# Refining a minibinder against a CsoR family repressor

The surface covered by the binder in this study was a largely helical stretch of the target, where aliphatic side chains lay among lysines and polar amides. The target was a copper-sensing transcriptional repressor of the CsoR family from Entomoplasmatales, and the binder was a 64-residue miniprotein.

Target sequence: MKSTVRSEETKKTYQQHLNRIRGQIDGVINQITSDQYCVDIINQISAIRGSLLSVSKKLVNEHIQGCVINDQSDKQDTLKEISDLIDRISK

Starting binder sequence: SRRRRRRRRRAERALRRFSRLYDELPDARRRGDAAAADRARRATQEFFDDIDVDDLADMFRLAA

Modelled complex:
Amino acid sequence: MKSTVRSEETKKTYQQHLNRIRGQIDGVINQITSDQYCVDIINQISAIRGSLLSVSKKLVNEHIQGCVINDQSDKQDTLKEISDLIDRISK
Amino acid sequence: SRRRRRRRRRAERALRRFSRLYDELPDARRRGDAAAADRARRATQEFFDDIDVDDLADMFRLAA
Repeated sequence: MKSTVRSEETKKTYQQHLNRIRGQIDGVINQITSDQYCVDIINQISAIRGSLLSVSKKLVNEHIQGCVINDQSDKQDTLKEISDLIDRISK
Repeated sequence: SRRRRRRRRRAERALRRFSRLYDELPDARRRGDAAAADRARRATQEFFDDIDVDDLADMFRLAA
């Protein structure tokens, strides 16, 4: 199983971001249970999607910078992997 | 079409910007320039924060 080692500071940054997203999801749950207008709920869901995309972009940036620093010999394989990943999340 | 050509031009500009950032970080580290390395790291973060995901996908397709 592949893994990425991160500093405790970096982990905390991701945790804080994801905790905000969790709060946004809790907000959608409350909107549903409060019978709020569906368009407002859909707009909030769109905001959550944007927040998750931001986390994904941070992870891609982190991976690329790690590859650059480590001078990986399989650079083209890494770029292809990232290209496929970005295609998947841009759908 | 004009829309497709504009999209390609954006991806090509993004690729040039990304390529410079991709090269500068290791170069700065090799010369021991911590301030330049930090500036390159921050510029790379800003690049990813600002770019639309569709342009990012187009850029990596050009790079691959």

All structures and shifts in binding came from calculation, not experiment. Each variant added binder mutations to the baseline, the best design up to that point.

## 1. R29N/F60L/A64V

The starting design could not be placed reliably on the target, so binder Arg29, Phe60 and Ala64 had no assignable partners. R29N/F60L/A64V came out level in the prediction and was not kept. Its placement was equally uncertain, leaving no contacts to interpret.

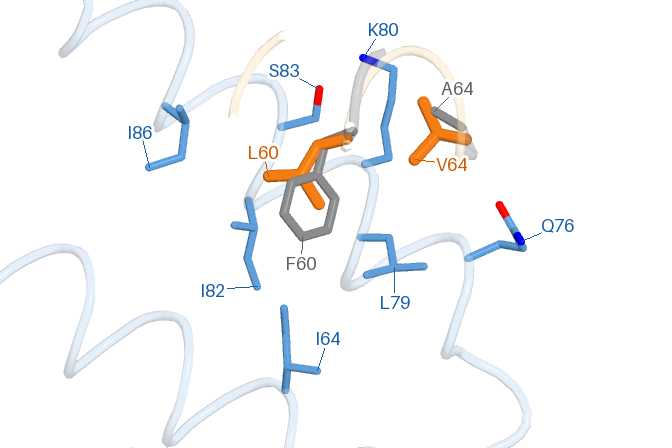
F60L and A64V near target Leu79, Ile82 and Ile86, with old side chains gray, new ones orange and target residues blue. In every panel, a dashed line is a polar contact in that particular model; only those that persist from model to model count as bonds in the text.

## 2. R29N/T44L/F60L

R29N/T44L/F60L combined two of those mutations with a change at binder Thr44, whose partners were also unknown. The calculation showed no preference, and the baseline stayed. Binder Leu44 now rested against target Gln65, and binder Leu60 against target Ile82, Ser83 and Ile86, but these contacts brought no evident advantage.

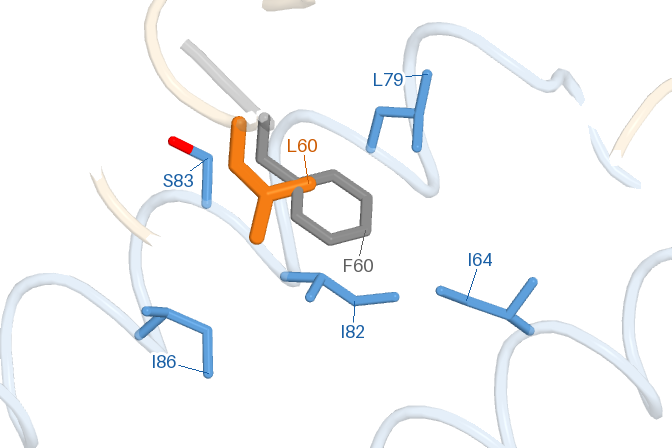
F60L beside target Ile82, Ser83 and Ile86.

## 3. D52E/V53F

D52E/V53F altered a loop aspartate and the adjacent valine in helix 3, neither with defined contacts. This variant came out ahead in the prediction and became the baseline. Binder Phe53 lay against target Leu53, Lys57 and Ile89, whereas binder Glu52 found no lasting partner. The larger ring plausibly supplied a hydrophobic anchor, although the mutations were not tested separately.

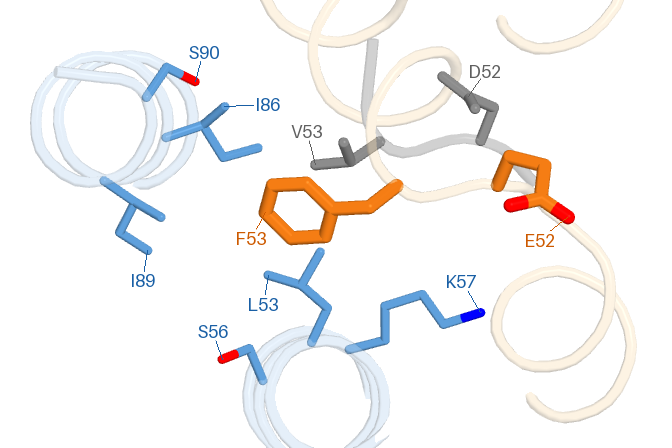
V53F and D52E, with target Leu53, Lys57 and Ile89.

## 4. T44L/Q45D/A64V

Before T44L/Q45D/A64V, binder Thr44 touched target Gln65, binder Gln45 grazed target Asn61 and Gln65, and binder Ala64 just reached target Ser83. The variant was strongly favored by the calculation, and all three mutations were carried forward.

Binder Asp45 hydrogen-bonded to target Asn61 and Gln65, and binder Val64 nestled against target Leu79, Lys80 and Ser83. Binder Leu44 kept the threonine's partner, while binder Phe60 lost target Ile64. A carboxylate readily accepts hydrogen bonds from amides, and valine buries more surface than alanine, so both may have contributed.

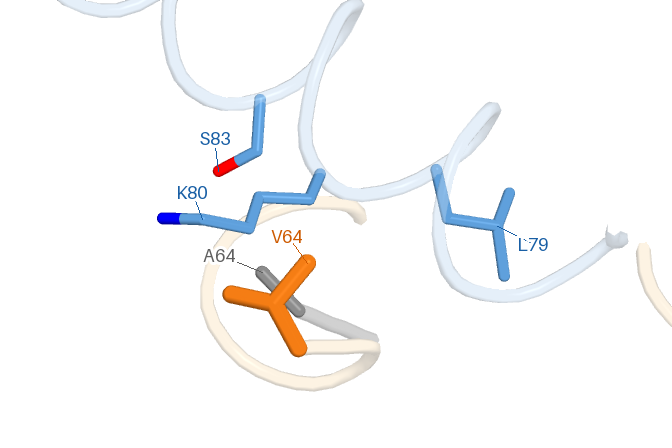
A64V beside target Leu79, Lys80 and Ser83.

## 5. R29N/A34R/A35R

R29N/A34R/A35R replaced binder Arg29, which leaned on target Ile69, and two alanines without stable target contacts. Affinity was expected to stay about the same, so the baseline stood. Binder Asn29 and Leu25 both met target Ile69. The new arginines engaged nothing steadily, which probably limited their influence.

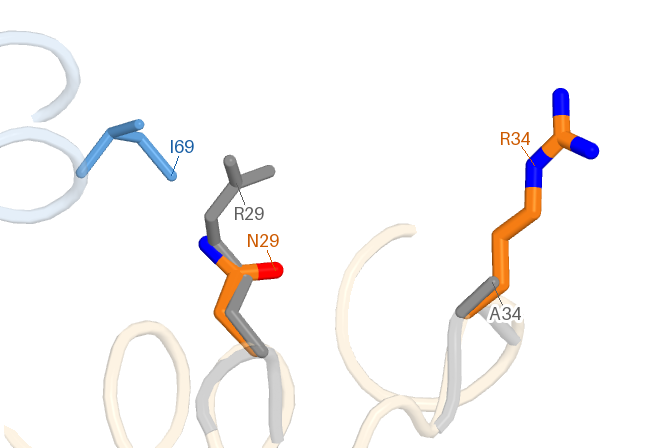
R29N and A34R, with target Ile69.

## 6. F18Y/D45T

F18Y/D45T changed binder Phe18, seated against target Ile64 and Leu79, and binder Asp45, the partner of target Asn61 and Gln65. The variant fell far behind in the prediction and was dropped. Binder Thr45 still bonded to both amides, but binder Tyr18 lost target Leu79 and binder Val64 lost target Ser83. The tyrosine hydroxyl may have suited the nonpolar patch poorly, or neutral threonine may have made weaker bonds than aspartate.

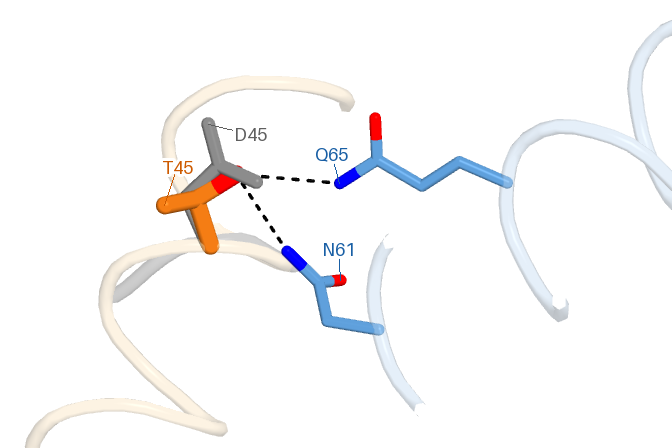
D45T beside target Asn61 and Gln65.

## 7. I51V/F60V

I51V/F60V shortened two side chains. Binder Ile51 had bonded through its backbone to target Lys57, and binder Phe60 had covered target Leu79, Ile82, Ser83 and Ile86. The calculation disfavored the pair, which was discarded. Binder Val51 kept the backbone bond, but binder Val60 reached only target Ile82 and Ser83, suggesting that valine was too small for the patch. Binder Asp49 and Leu56 also lost contacts with target Lys57.

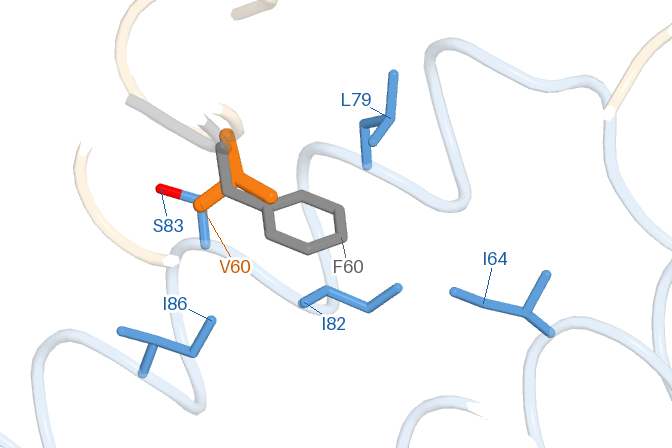
F60V with target Leu79, Ile82, Ser83 and Ile86.

## 8. R41L/F60I

R41L/F60I exchanged the same phenylalanine along with binder Arg41, which only brushed target Gln65. The combination was expected to reduce affinity and was not adopted. Binder Leu41 settled against target Gln65, but binder Ile60 missed target Leu79, and binder Leu44, Phe53 and Leu56 each shed a contact. A branched aliphatic group may have been a poor substitute for the broad ring.

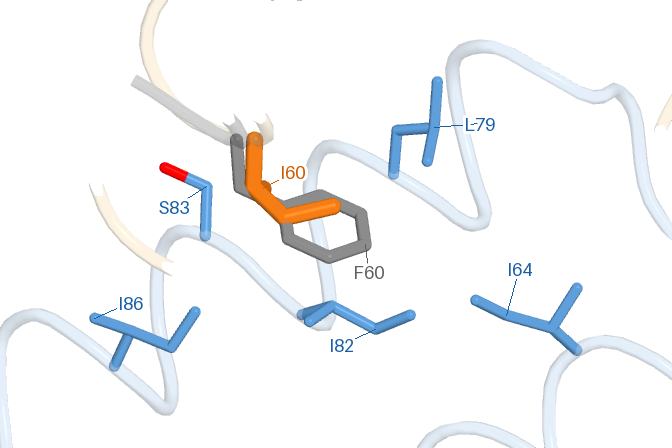
F60I with target Leu79, Ile82, Ser83 and Ile86.

## 9. S19N/R29N/A37L

S19N/R29N/A37L involved binder Ser19, marginally touching target Lys75, binder Arg29, resting on target Ile69, and the binder's unengaged Ala37. Favored by the calculation, this variant became the baseline.

Binder Asn19 hydrogen-bonded to target Lys75. Binder Asn29 bonded to the backbone of target Ile69, a residue that binder Leu37 now also touched, and binder Arg41 gained a bond to target Gln65. Because R29N had appeared earlier without benefit, the gain probably depended on its new companions.

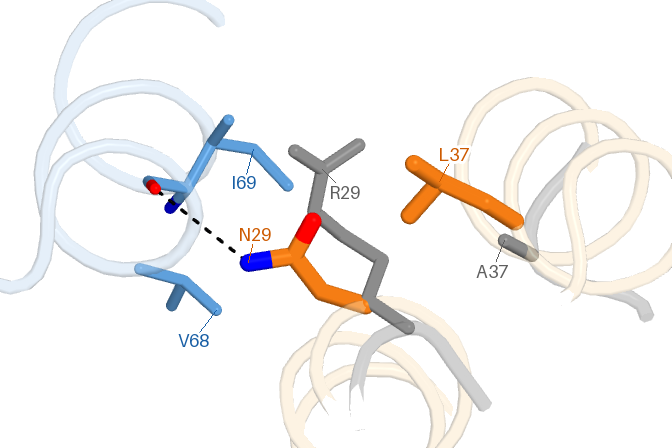
R29N and A37L near target Val68 and Ile69.

## 10. F18W/A57G/F60K

F18W/A57G/F60K replaced binder Phe18 and Phe60, which shared the patch around target Ile64 and Leu79, and binder Ala57, which skimmed target Ile86 and Ser90. The variant came out far behind in the prediction and was rejected. It could no longer be positioned reliably. Charge on a hydrophobic surface, an oversized ring and a helix-loosening glycine were all possible causes.

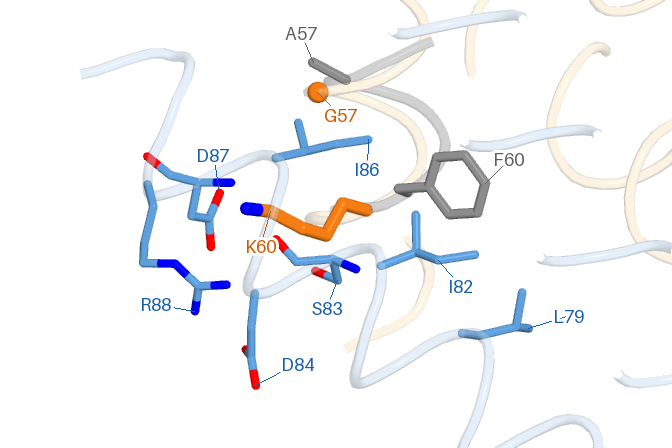
F60K and A57G laid onto the earlier design's pose, near target Leu79, Ile82 and Ile86.

## 11. P26I/F60Y

Before P26I/F60Y, binder Pro26 contacted target Val68, and binder Phe60 spanned target Val60, Ile64, Leu79, Ile82, Ser83 and Ile86. The prediction was essentially a tie, leaving the baseline in place. Binder Ile26 added target Lys75, while binder Tyr60 kept the old ring's partners except target Val60 and Ile64. Another aromatic residue thus seemed tolerable, though the two mutations could have offset each other.

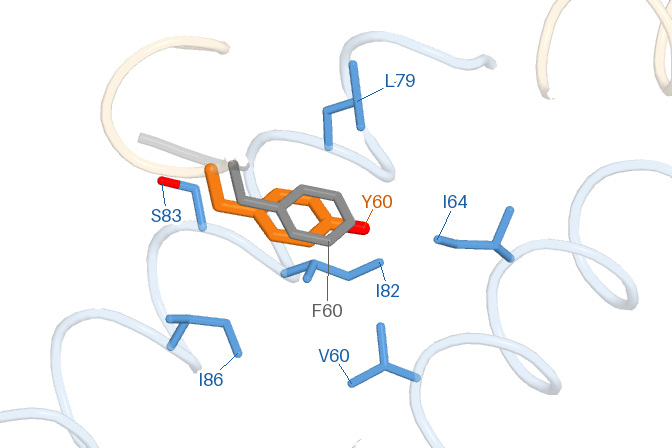
F60Y among target Val60, Ile64, Leu79, Ile82 and Ile86.

## 12. P26S/E46R

P26S/E46R changed the proline beside target Val68 and binder Glu46, which had no persistent partner. The pair was expected to enhance affinity and entered the baseline. Binder Ser26 only grazed target Val68 and binder Arg46 stayed unengaged, but binder Asn29 gained a bond to the backbone of target Val68. Direct contacts explained little, although removing proline may have relaxed helix 1.

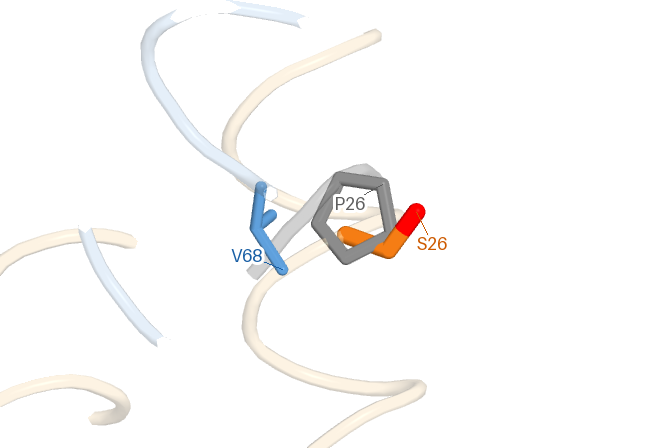
P26S beside target Val68.

## 13. N29E/D38E

N29E/D38E replaced binder Asn29, bonded to the backbone of target Val68, and binder Asp38, which lacked a steady contact. The calculation found little difference, and neither mutation was retained. Binder Glu29 gave up the bond and lay against target Ile69, suggesting that this bond was dispensable.

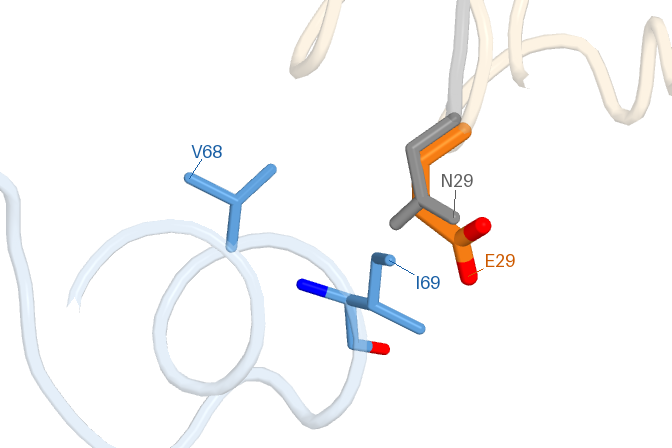
N29E near target Val68 and Ile69.

## 14. L25R/D45G/F53G

L25R/D45G/F53G affected every binder helix. Binder Leu25 had touched target Gln65 and Val68, binder Asp45 had bonded to target Asn61 and Gln65, and binder Phe53 had covered target Leu53 and Lys57. The variant came out behind in the prediction and was set aside.

Binder Arg25 bonded to the backbone of target Gln65, but the glycines scarcely reached the target, and binder Asp23 lost its salt bridge to target Lys75. New bonds, including those to target Asn70, apparently could not make up for the losses.

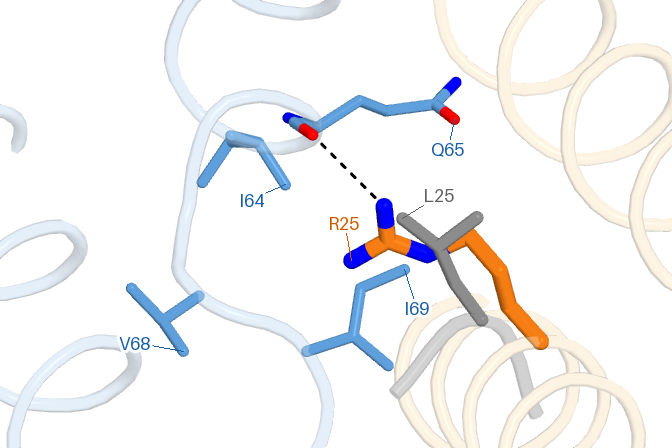
L25R with target Gln65, Val68 and Ile69.

## 15. L37A/D45Q/F53T

L37A/D45Q/F53T substituted the same aspartate and phenylalanine, plus binder Leu37, by then only lightly touching target Ile69. It was heavily disfavored by the calculation and went no further. Binder Ala37 had no stable partner, binder Gln45 and Thr53 made only glancing contacts, and binder Arg41 lost a bond to target Gln65. Weakening a polar and a hydrophobic anchor together was a likely cause.

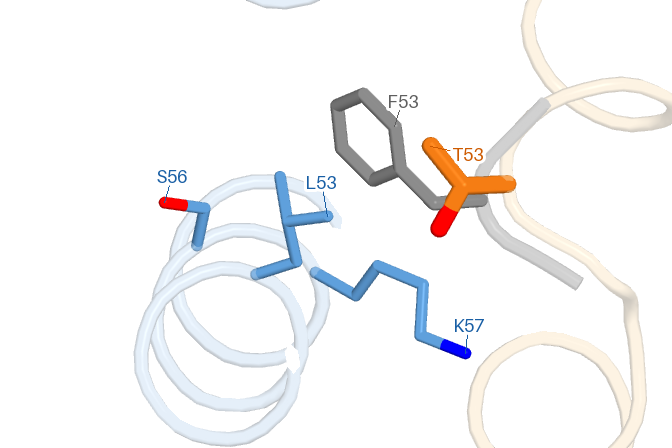
F53T beside target Leu53, Ser56 and Lys57.

## 16. D49N/I51A

D49N/I51A altered binder Asp49 and Ile51, whose backbones both bonded to target Lys57. The aspartate also formed a salt bridge with target Lys58. The pair was expected to reduce affinity sharply and was rejected. Neither new residue held on to the target, and binder Phe48 also lost its backbone bond to target Lys57. The original side chains may have shaped the end of helix 2 for these bonds, with the aspartate adding charge attraction.

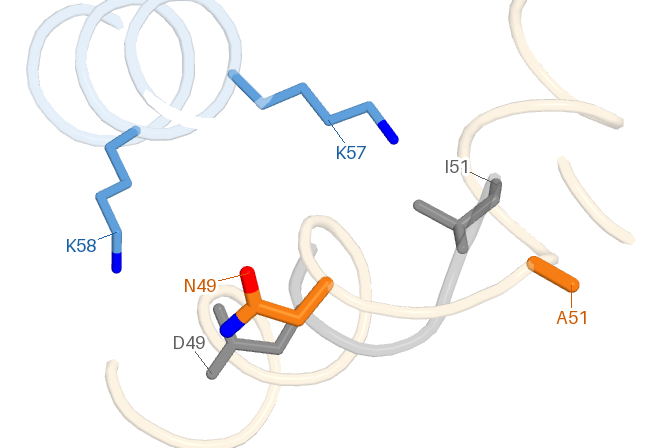
D49N and I51A near target Lys57 and Lys58.

## 17. R41L/F53L

Before R41L/F53L, binder Arg41 hydrogen-bonded to target Gln65 and touched target Ile69, while binder Phe53 lay over target Leu53 and Lys57. The variant trailed in the prediction, so the baseline held. Binder Leu41 kept the packing and backbone bond but lacked the side-chain bond. Binder Leu53 traded target Lys57 for Ser90, and binder Phe60 lost target Val60. Either the missing polar group or the missing ring could have been responsible.

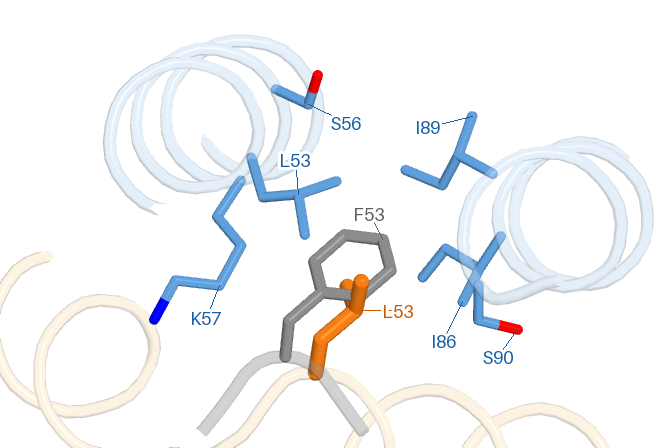
F53L with target Leu53, Lys57 and Ser90.

## The final design and what this target wants

The best design was variant 12, which carried S19N/P26S/R29N/A37L/T44L/Q45D/E46R/D52E/V53F/A64V. It came out far ahead of the start in the prediction, with a confidently modelled interface.

Final binder sequence: SRRRRRRRRRAERALRRFNRLYDELSDANRRGDAAALDRARRALDRFFDDIEFDDLADMFRLAV

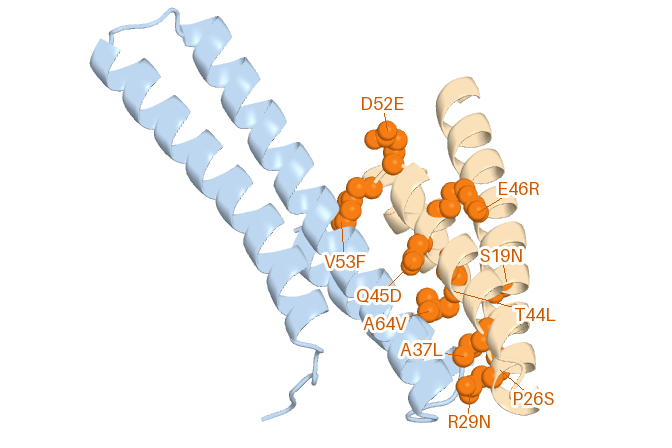
The final complex, with the target pale blue, the binder pale orange and side chains that differ from the start as orange spheres.

The predictions favored aromatic rings on the target's aliphatic patches: binder Phe18 on target Ile64 and Leu79, binder Phe53 on target Leu53 and Lys57, and binder Phe60 across target Val60, Ile64, Leu79, Ile82 and Ile86. Binder Val64 extended this cover, as did binder Tyr22 and Phe48, two positions that were never varied.

Around that core, they favored matched polar groups: binder Asp45 for target Asn61 and Gln65, binder Arg41 for target Gln65, binder Asn19 and Asp23 for target Lys75, and binder Asp49 for target Lys58. The backbone of binder Phe48, Asp49 and Ile51 held target Lys57.

The calculation disfavored variants that put small or charged residues in place of the rings, replaced binder Phe18 or Asp45, or changed binder Asp49 and Ile51 together. Because mutations always came in groups, each of these positional preferences remained an inference.